# Substitutions in a nanobody against an Actinophytocola protein

The target is a putative secreted protein from Actinophytocola, or possibly one domain of it.

Target sequence: MTLALPENPATGFRWRLTSPLAVVSDEYFPSGTAPGGAGERVFVLLVAAAGRHEVLAELTRPWESTVKDVRTFVVDAS

Starting nanobody (VHH): QVQLQESGGGLVQAGGSLRLSCAASGGTDSIRAMAWFRQAPGKAREFAAGIFTRISNSDYEDSVKGRFTISRDNAKNTMYLQMNSLKPEDTAVYYCAASTRYNVPNFNPESLYSYWGKGTQVTVSS

Backbone model:
């Protein structure tokens, strides 16, 4: 399962997950060539078990506790 | 500064039940995972049960599965451990622990937890 979230690393904010699913990939993909431009952070999650899995994504800076954005994803695997 | 206070420990007969509480205060918005650890006499401290504060996942050490239930009341910033069908081998000091880390794929390692309570004694007599 893949989650793609808009991120601008020049701001210092980065998406971080709280997840019961293993994160097998966490990569940033720029959307242009200009420094400071926004792009996407792409997470690949392993869905090995059936059931409902909740994943919380928070946009934070490592040096402060402020959460700028929050997204919740629900994965129902059969 | 996060502070944790356990309560609810005591002496109980085998087969009995206890409910432990862990009240969290100070900076509690930063807590993302909480856990109970226990230390039996002469043994290393070990993971018993863990819970996320922001999603509905929890996990248990194998020897307590089906007997212990971890829960949390977010409005009160309090975590609970309901312990049923208690055995003498459950005798230990039980510690509440809290983590502010985002990436907690496994509740077990003690190094994930920056904040600890002083512990509460649980004694199960045969």
């Amino acid at each position: 399962m893949t989650l793609a979230l808009p991120e601008n690393p020049a701001t210092g904010f980065r998406w971080r997950l709280t997840s019961p699913l293993a994160v097998v990939s966490d990569e940033y993909f720029p959307s242009g060539t200009a420094p400071g431009g926004a792009g996407e952070r792409v997470f690949v999650l392993l869905v090995a078990a059936a059931g409902r899995h909740e994943v919380l994504a928070e946009l934070t800076r490592p040096w402060e506790s402020t959460v700028k954005d929050v997204r919740t994803f629900v994965v129902d695997a059969s | 500064q996060v502070q944790l206070q356990e309560s609810g420990g005591g002496l109980v007969q085998a087969g009995g039940s206890l409910r432990l509480s862990c009240a969290a205060s100070g900076g509690t918005d930063s807590i993302r995972a909480m856990a109970w650890f226990r230390q039996a006499p002469g043994k290393a401290r070990e993971f018993a049960a863990g819970i996320f504060t922001r999603i509905s996942n929890s996990d248990y050490e194998d020897s307590v599965k089906g007997r212990f239930t971890i829960s949390r009341d977010n409005a009160k910033n309090t975590m609970y451990l309901q312990m049923n069908s208690l055995k003498p081998e459950d005798t230990a000091v039980y510690y509440c622990a809290a983590s502010t880390r985002y990436n907690v794929p496994n509740f077990n390692p003690e190094s994930l937890y920056s904040y600890w309570g002083k512990g509460t004694q649980v004694t199960v007599s045969s």

The site on the target comprises strand residues R16 to T18, R52 to E54, L56 and E58, together with the loop from S19 to V23. All structures and outcomes here are computed rather than measured, with each effect drawn from a comparison of predicted interfaces.

Numbering runs sequentially along each chain, not by an antibody scheme, and residues belong to the binder unless marked as the target's. Each mutant is made from the working design, the best so far. At first this is the starting nanobody, which has no reliable placement on the target.

1. The mutant with N to I at position 57, in CDR2, is a weaker predicted binder than the working design. A polar amide gives way to a branched hydrocarbon, but neither design docks convincingly, so contacts cannot explain the difference. N57 stays.

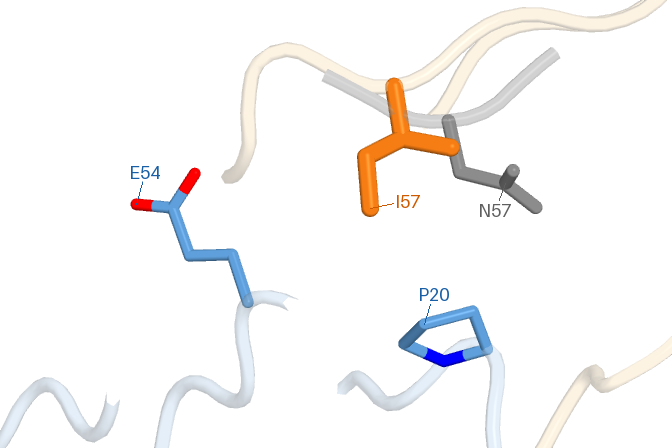
N to I at position 57 beside target P20 and E54, with the old side chain gray, the new one orange and target residues blue. Dashes in these pictures mark polar contacts in a single prediction; the description keeps to bonds found in a majority of the models.

2. Benchmarked against the working design, R to Y at position 32, in CDR1, ranks higher for predicted binding. The nanobody now settles on the site, with Y32 lying against target R16 and hydrogen bonding to it. Removing a positive charge near that arginine plausibly relieves repulsion. Y32 is carried forward.

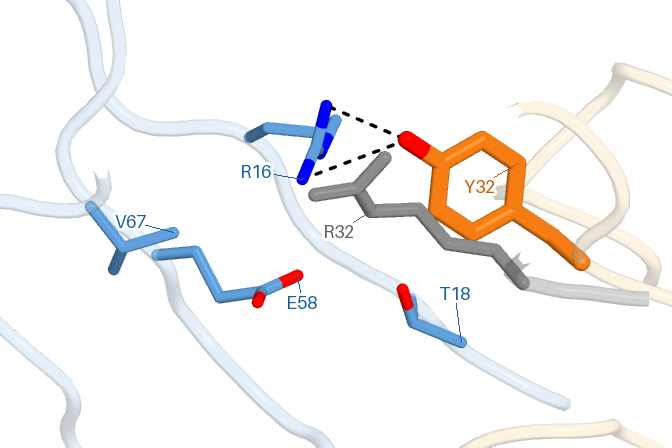
R to Y at position 32, with target R16, T18 and E58.

3. For Y to R at position 32 with Y to P at position 102, in CDR3, the predicted change in binding is a large decrease. Previously, Y32 met target R16, while Y102 lay along target R16, L17 and T18 and made a backbone hydrogen bond with target S19. The placement is now uncertain. The restored charge or proline's missing backbone NH could be responsible, and neither substitution is kept.

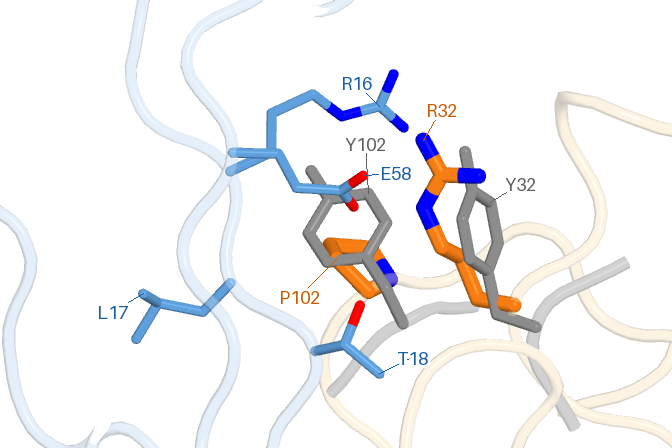
Y to R at position 32 and Y to P at position 102, with target R16, L17, T18 and E58.

4. The mutant with Y to H at position 32 and P to Y at position 105, in CDR3, is a weaker predicted binder than the working design. Y105 extends proline's contact with target A22 to target L21 and V23, but H32 has no lasting partner. Other contacts shift too: R54 reaches target L56, I55 leaves target P20, and N57 loses its bond to target E54. The cause cannot be singled out, and both substitutions are dropped.

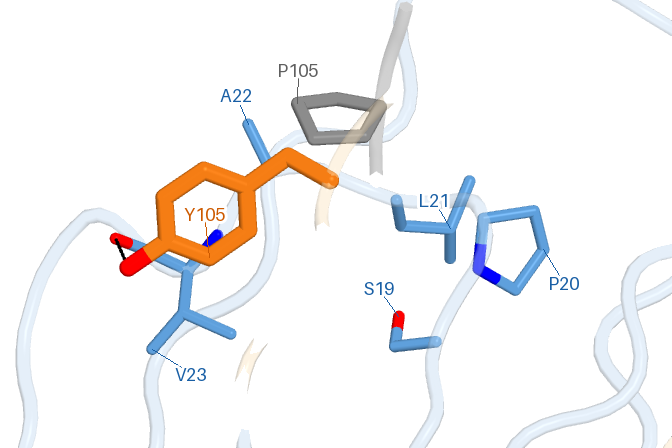
P to Y at position 105, with the target loop from S19 to V23.

5. Benchmarked against the working design, I to L at position 55, in CDR2, ranks far lower for predicted binding. I55 nestles among target T18, P20, E54 and L56, whereas the mutant finds no dependable position. These side chains are isomers, so shape probably matters here beyond hydrophobicity. I55 stays.

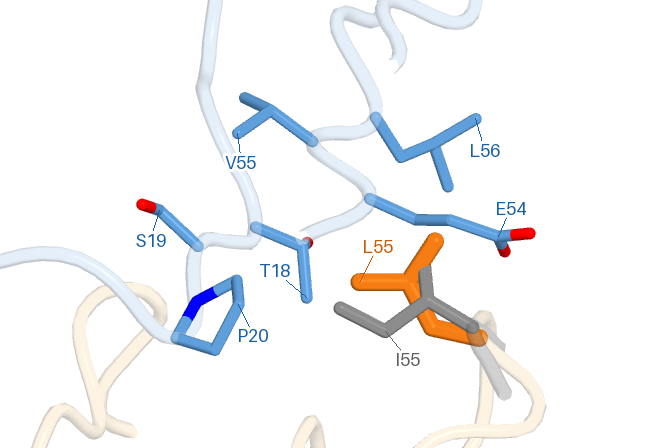
I to L at position 55, with target T18, P20, E54 and L56.

6. For N to V at position 103 with P to M at position 105, both in CDR3, predicted binding falls sharply. N103 hydrogen bonds to the backbone of target S19, L21 and V23, and P105 rests on target A22, but the mutant cannot be placed reliably. Valine's side chain cannot form those bonds, and methionine may loosen the loop. Both are discarded.

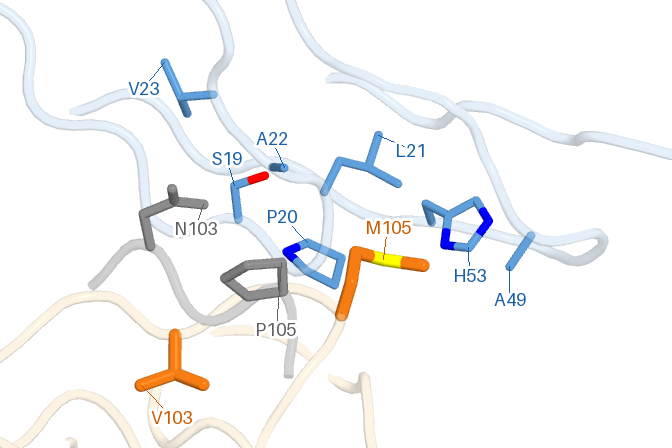
N to V at position 103 and P to M at position 105, overlaid on the earlier pose beside target S19 to V23.

7. The mutant with Y to Q at position 32 and I to R at position 55, set against the working design, is a much weaker predicted binder. No clear docking replaces the contacts of Y32 and I55. A long, charged arginine may suit the patch around target L56 poorly, though its effect is not isolated. Neither is kept.

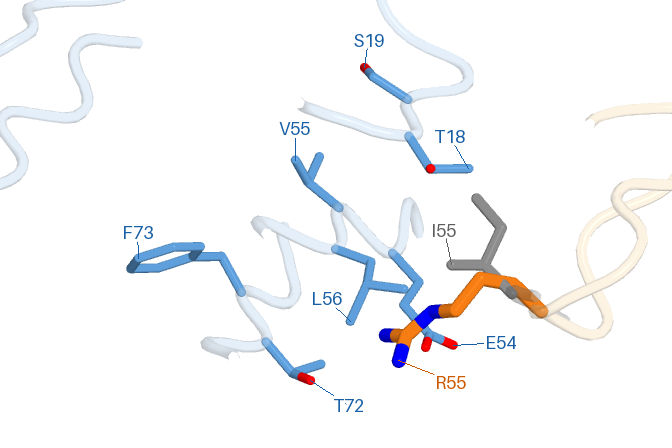
I to R at position 55, overlaid on the earlier pose beside target T18, E54 and L56.

8. Compared with the working design, I to V at position 55 with P to I at position 105 ranks far lower for predicted binding. The binding mode becomes uncertain. Valine keeps isoleucine's branching but offers one less carbon to target T18 and L56, while I105 removes the rigid ring beside target A22. Either could matter, so I55 and P105 both remain of interest, and both stay.

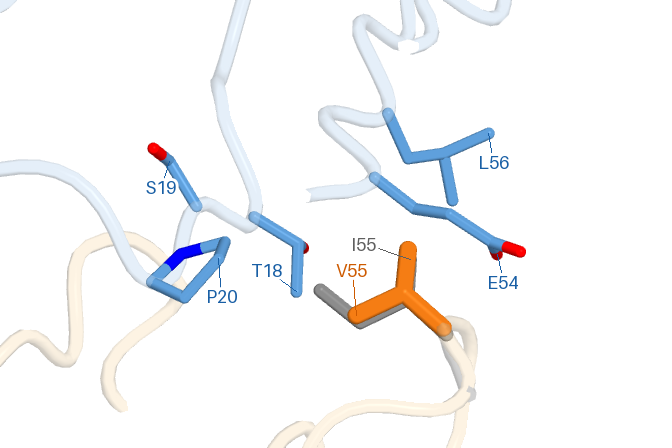
I to V at position 55, with target T18, P20, E54 and L56.

9. For Y to D at position 32, Y to W at position 102 and P to K at position 105, the expected change in binding is a large decrease. Aspartate could in principle pair with target R16, which both tyrosines touched, yet no credible complex emerges. The effects of two new charges and a larger ring cannot be separated. All are dropped.

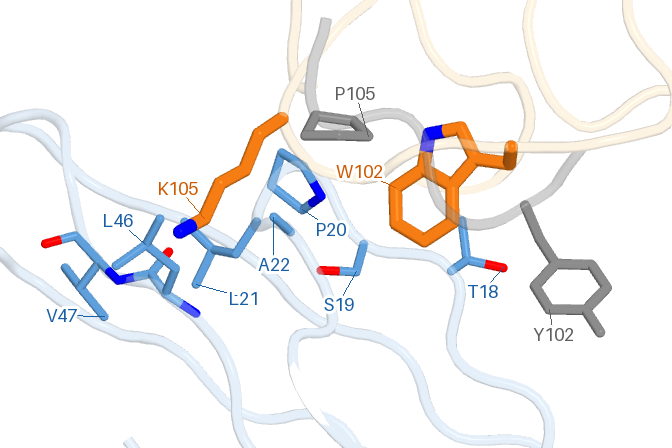
Y to W at position 102 and P to K at position 105, overlaid on the earlier pose beside target T18 to A22.

10. The mutant with N to M at position 57, N to R at position 103 and V to I at position 104 is a stronger predicted binder than the working design. M57 trades asparagine's hydrogen bonds for packing along target R52, H53 and E54, still touching target P20. R103 gives up bonds to the target loop's backbone for a salt bridge with target D26. I104 preserves the backbone bond to target S19, while S56 loses a hydrogen bond to target E54. Broader packing or the charge pair may explain the gain, and all three substitutions are carried forward.

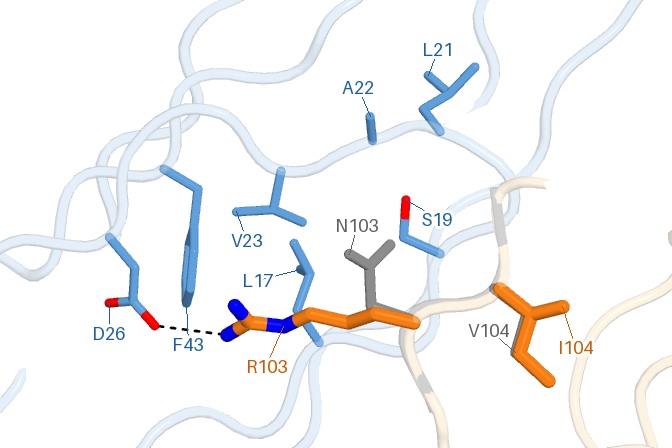
N to R at position 103 and V to I at position 104, with target S19, V23 and D26.

11. Benchmarked against the working design, Y to R at position 32 alone ranks far lower for predicted binding. The hydrogen bond and packing with target R16 disappear, and R32 only grazes target T18 and E58. F52 also loses target S19, and M57 loses target R52. This supports the inference that positive charge is unwelcome near target R16. Y32 stays.

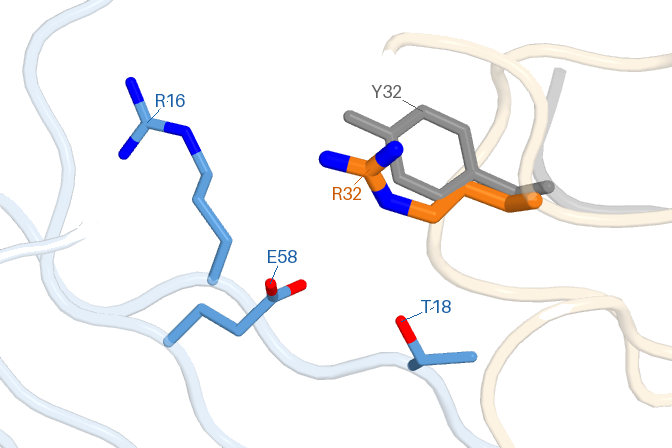
Y to R at position 32, with target R16, T18 and E58.

12. For I to L at position 55, now in the updated working design, predicted binding drops steeply. L55 still touches target T18, E54 and L56 but misses target P20, and M57 slips off target R52. These modest losses do not fully explain so large a drop. I55 is retained.

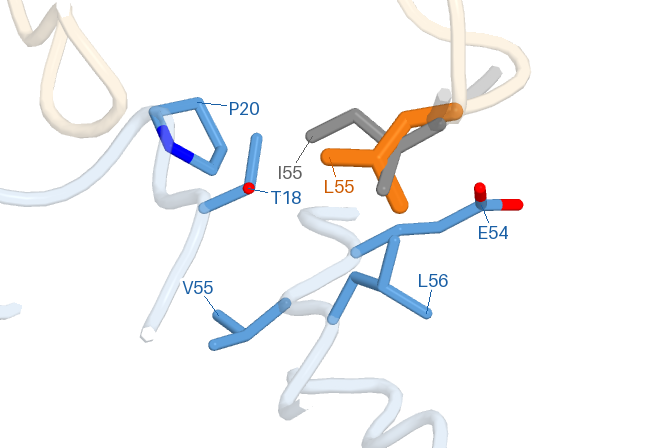
I to L at position 55, with target T18, P20 and E54 to L56.

13. The mutant with Y to N at position 32 and Y to Q at position 102 is a much weaker predicted binder than the working design. Both rings that lay against target R16 become small amides, and the docking is no longer trustworthy. That arginine may need at least one aromatic neighbor. Both tyrosines stay.

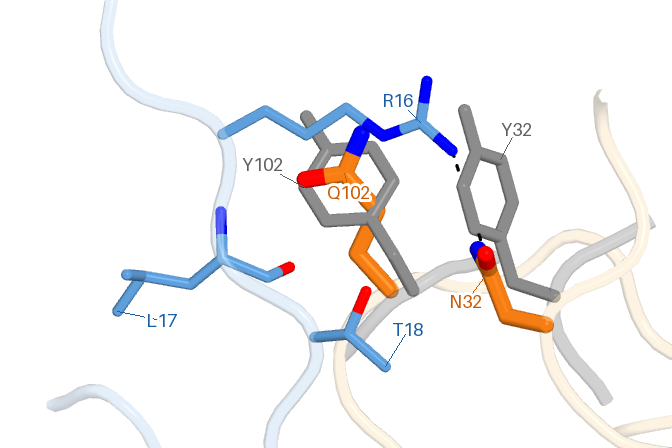
Y to N at position 32 and Y to Q at position 102, with target R16, L17 and T18.

14. Against the working design, the combination of F to L at position 52, R to Y at position 54 and Y to H at position 102 ranks far lower for predicted binding. In CDR2, F52 covers target T18 to P20 and R54 forms a salt bridge with target E58, while Y102 in CDR3 lines target R16 to T18. The mutant has no settled placement, and disturbing any of these could be the reason. None is kept.

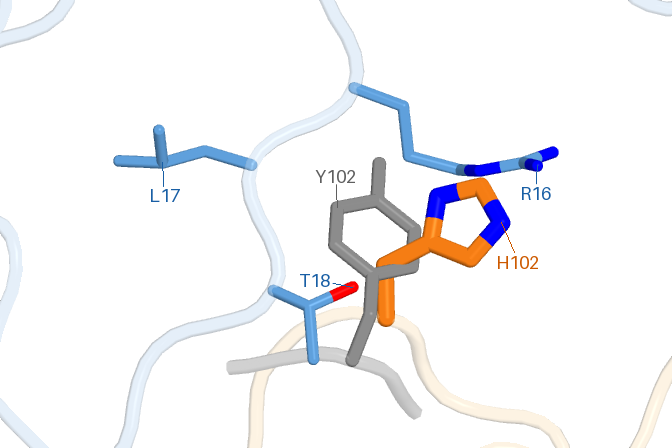
Y to H at position 102, overlaid on the earlier pose beside target R16, L17 and T18.

15. For Y to Q at position 32 with R to Q at position 103, the predicted change in binding is an increase. Q32 merely brushes target T18, but Y102 takes over hydrogen bonding to target R16. Q103 exchanges the salt bridge for a bond to the backbone of target L17 and stays against target V23. I55 loses target P20. Apparently neither the ring at position 32 nor the salt bridge is essential, though neither substitution can take sole credit. Both are carried forward.

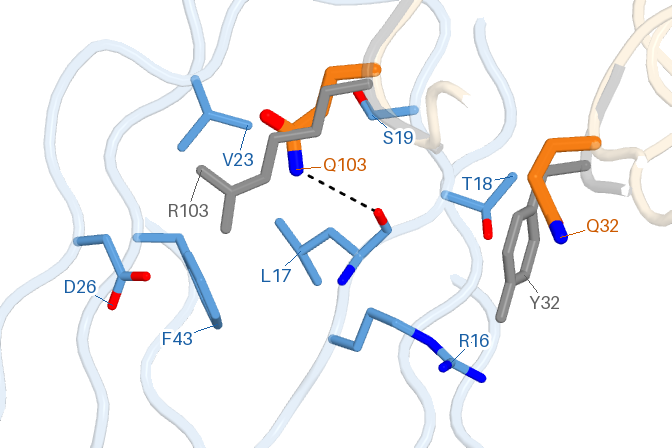
Y to Q at position 32 and R to Q at position 103, with target R16, L17, T18, V23 and D26.

16. The mutant with R to G at position 54 and I to Y at position 55 is a much weaker predicted binder than the working design. It lacks a well-defined position on the target. Glycine cannot replace arginine's bonds to target T18 and E58, and tyrosine may crowd the spot isoleucine fills beside target L56. Both are discarded.

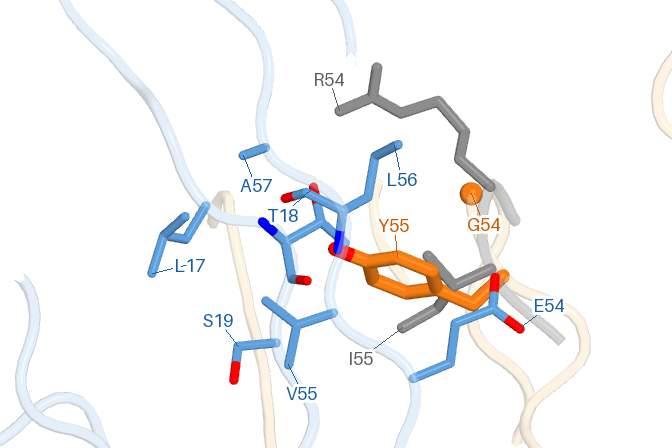
R to G at position 54 and I to Y at position 55, overlaid on the earlier pose beside target T18, E54 and L56.

17. Benchmarked against the working design, the mutant with S to Y at position 56, M to Y at position 57 and I to M at position 104 ranks far lower for predicted binding. S56 and M57 sit along target R52 to E54, and I104 pairs its backbone with target S19, but the mutant docks unreliably. Two adjacent rings may be too bulky, though M104 could also contribute. None is kept.

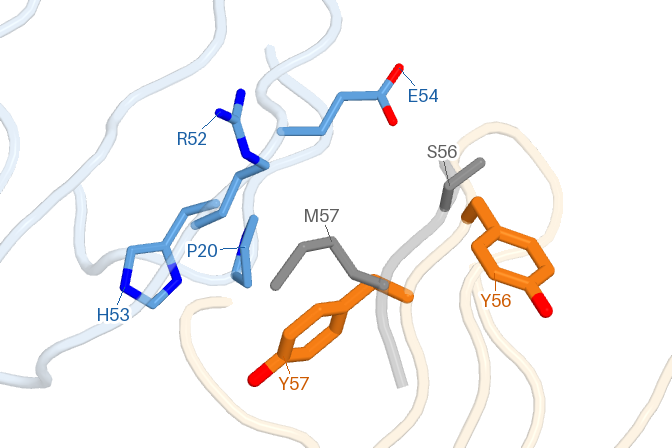
S to Y at position 56 and M to Y at position 57, with target P20 and R52 to E54.

The best design overall is mutant 15, which differs from the start by Q32, M57, Q103 and I104. Its predicted binding is far better than the starting nanobody's, and its interface is modelled with moderate confidence.

Final sequence: QVQLQESGGGLVQAGGSLRLSCAASGGTDSIQAMAWFRQAPGKAREFAAGIFTRISMSDYEDSVKGRFTISRDNAKNTMYLQMNSLKPEDTAVYYCAASTRYQIPNFNPESLYSYWGKGTQVTVSS

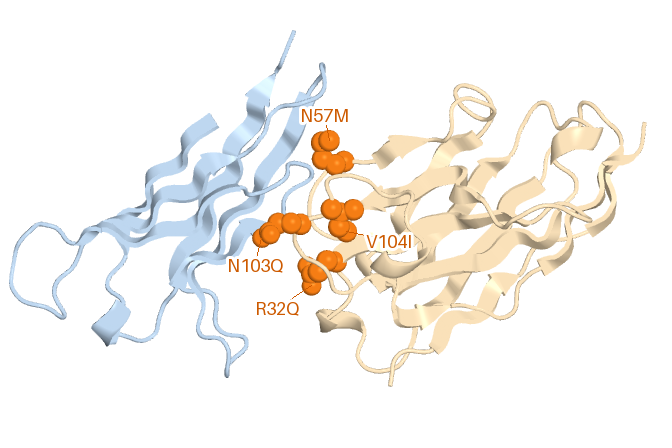
The final complex, with the target pale blue, the binder pale orange and side chains that differ from the start as orange spheres.

The predictions favor an interface carried by CDR2 and CDR3. In CDR2, the clearest preference is for isoleucine over leucine at position 55, against target T18, E54 and L56. Around it, the favored design has aromatic F52 over target T18 to P20, positive R54 paired with target E58, and small S56 and flexible, nonpolar M57 along target R52 to E54. In CDR3, it has a hydrogen-bonding ring, Y102, on target R16, an amide at position 103 reaching the target backbone, and compact P105 on target A22. The backbones of positions 102 and 104 pair with target S19. These surrounding preferences come from combined substitutions and are less certain.

The predictions most directly disfavor arginine at position 32 and leucine at position 55. More tentatively, they argue against other replacements of I55, against replacing R54, Y102 or P105, and against bulky rings at positions 56 and 57.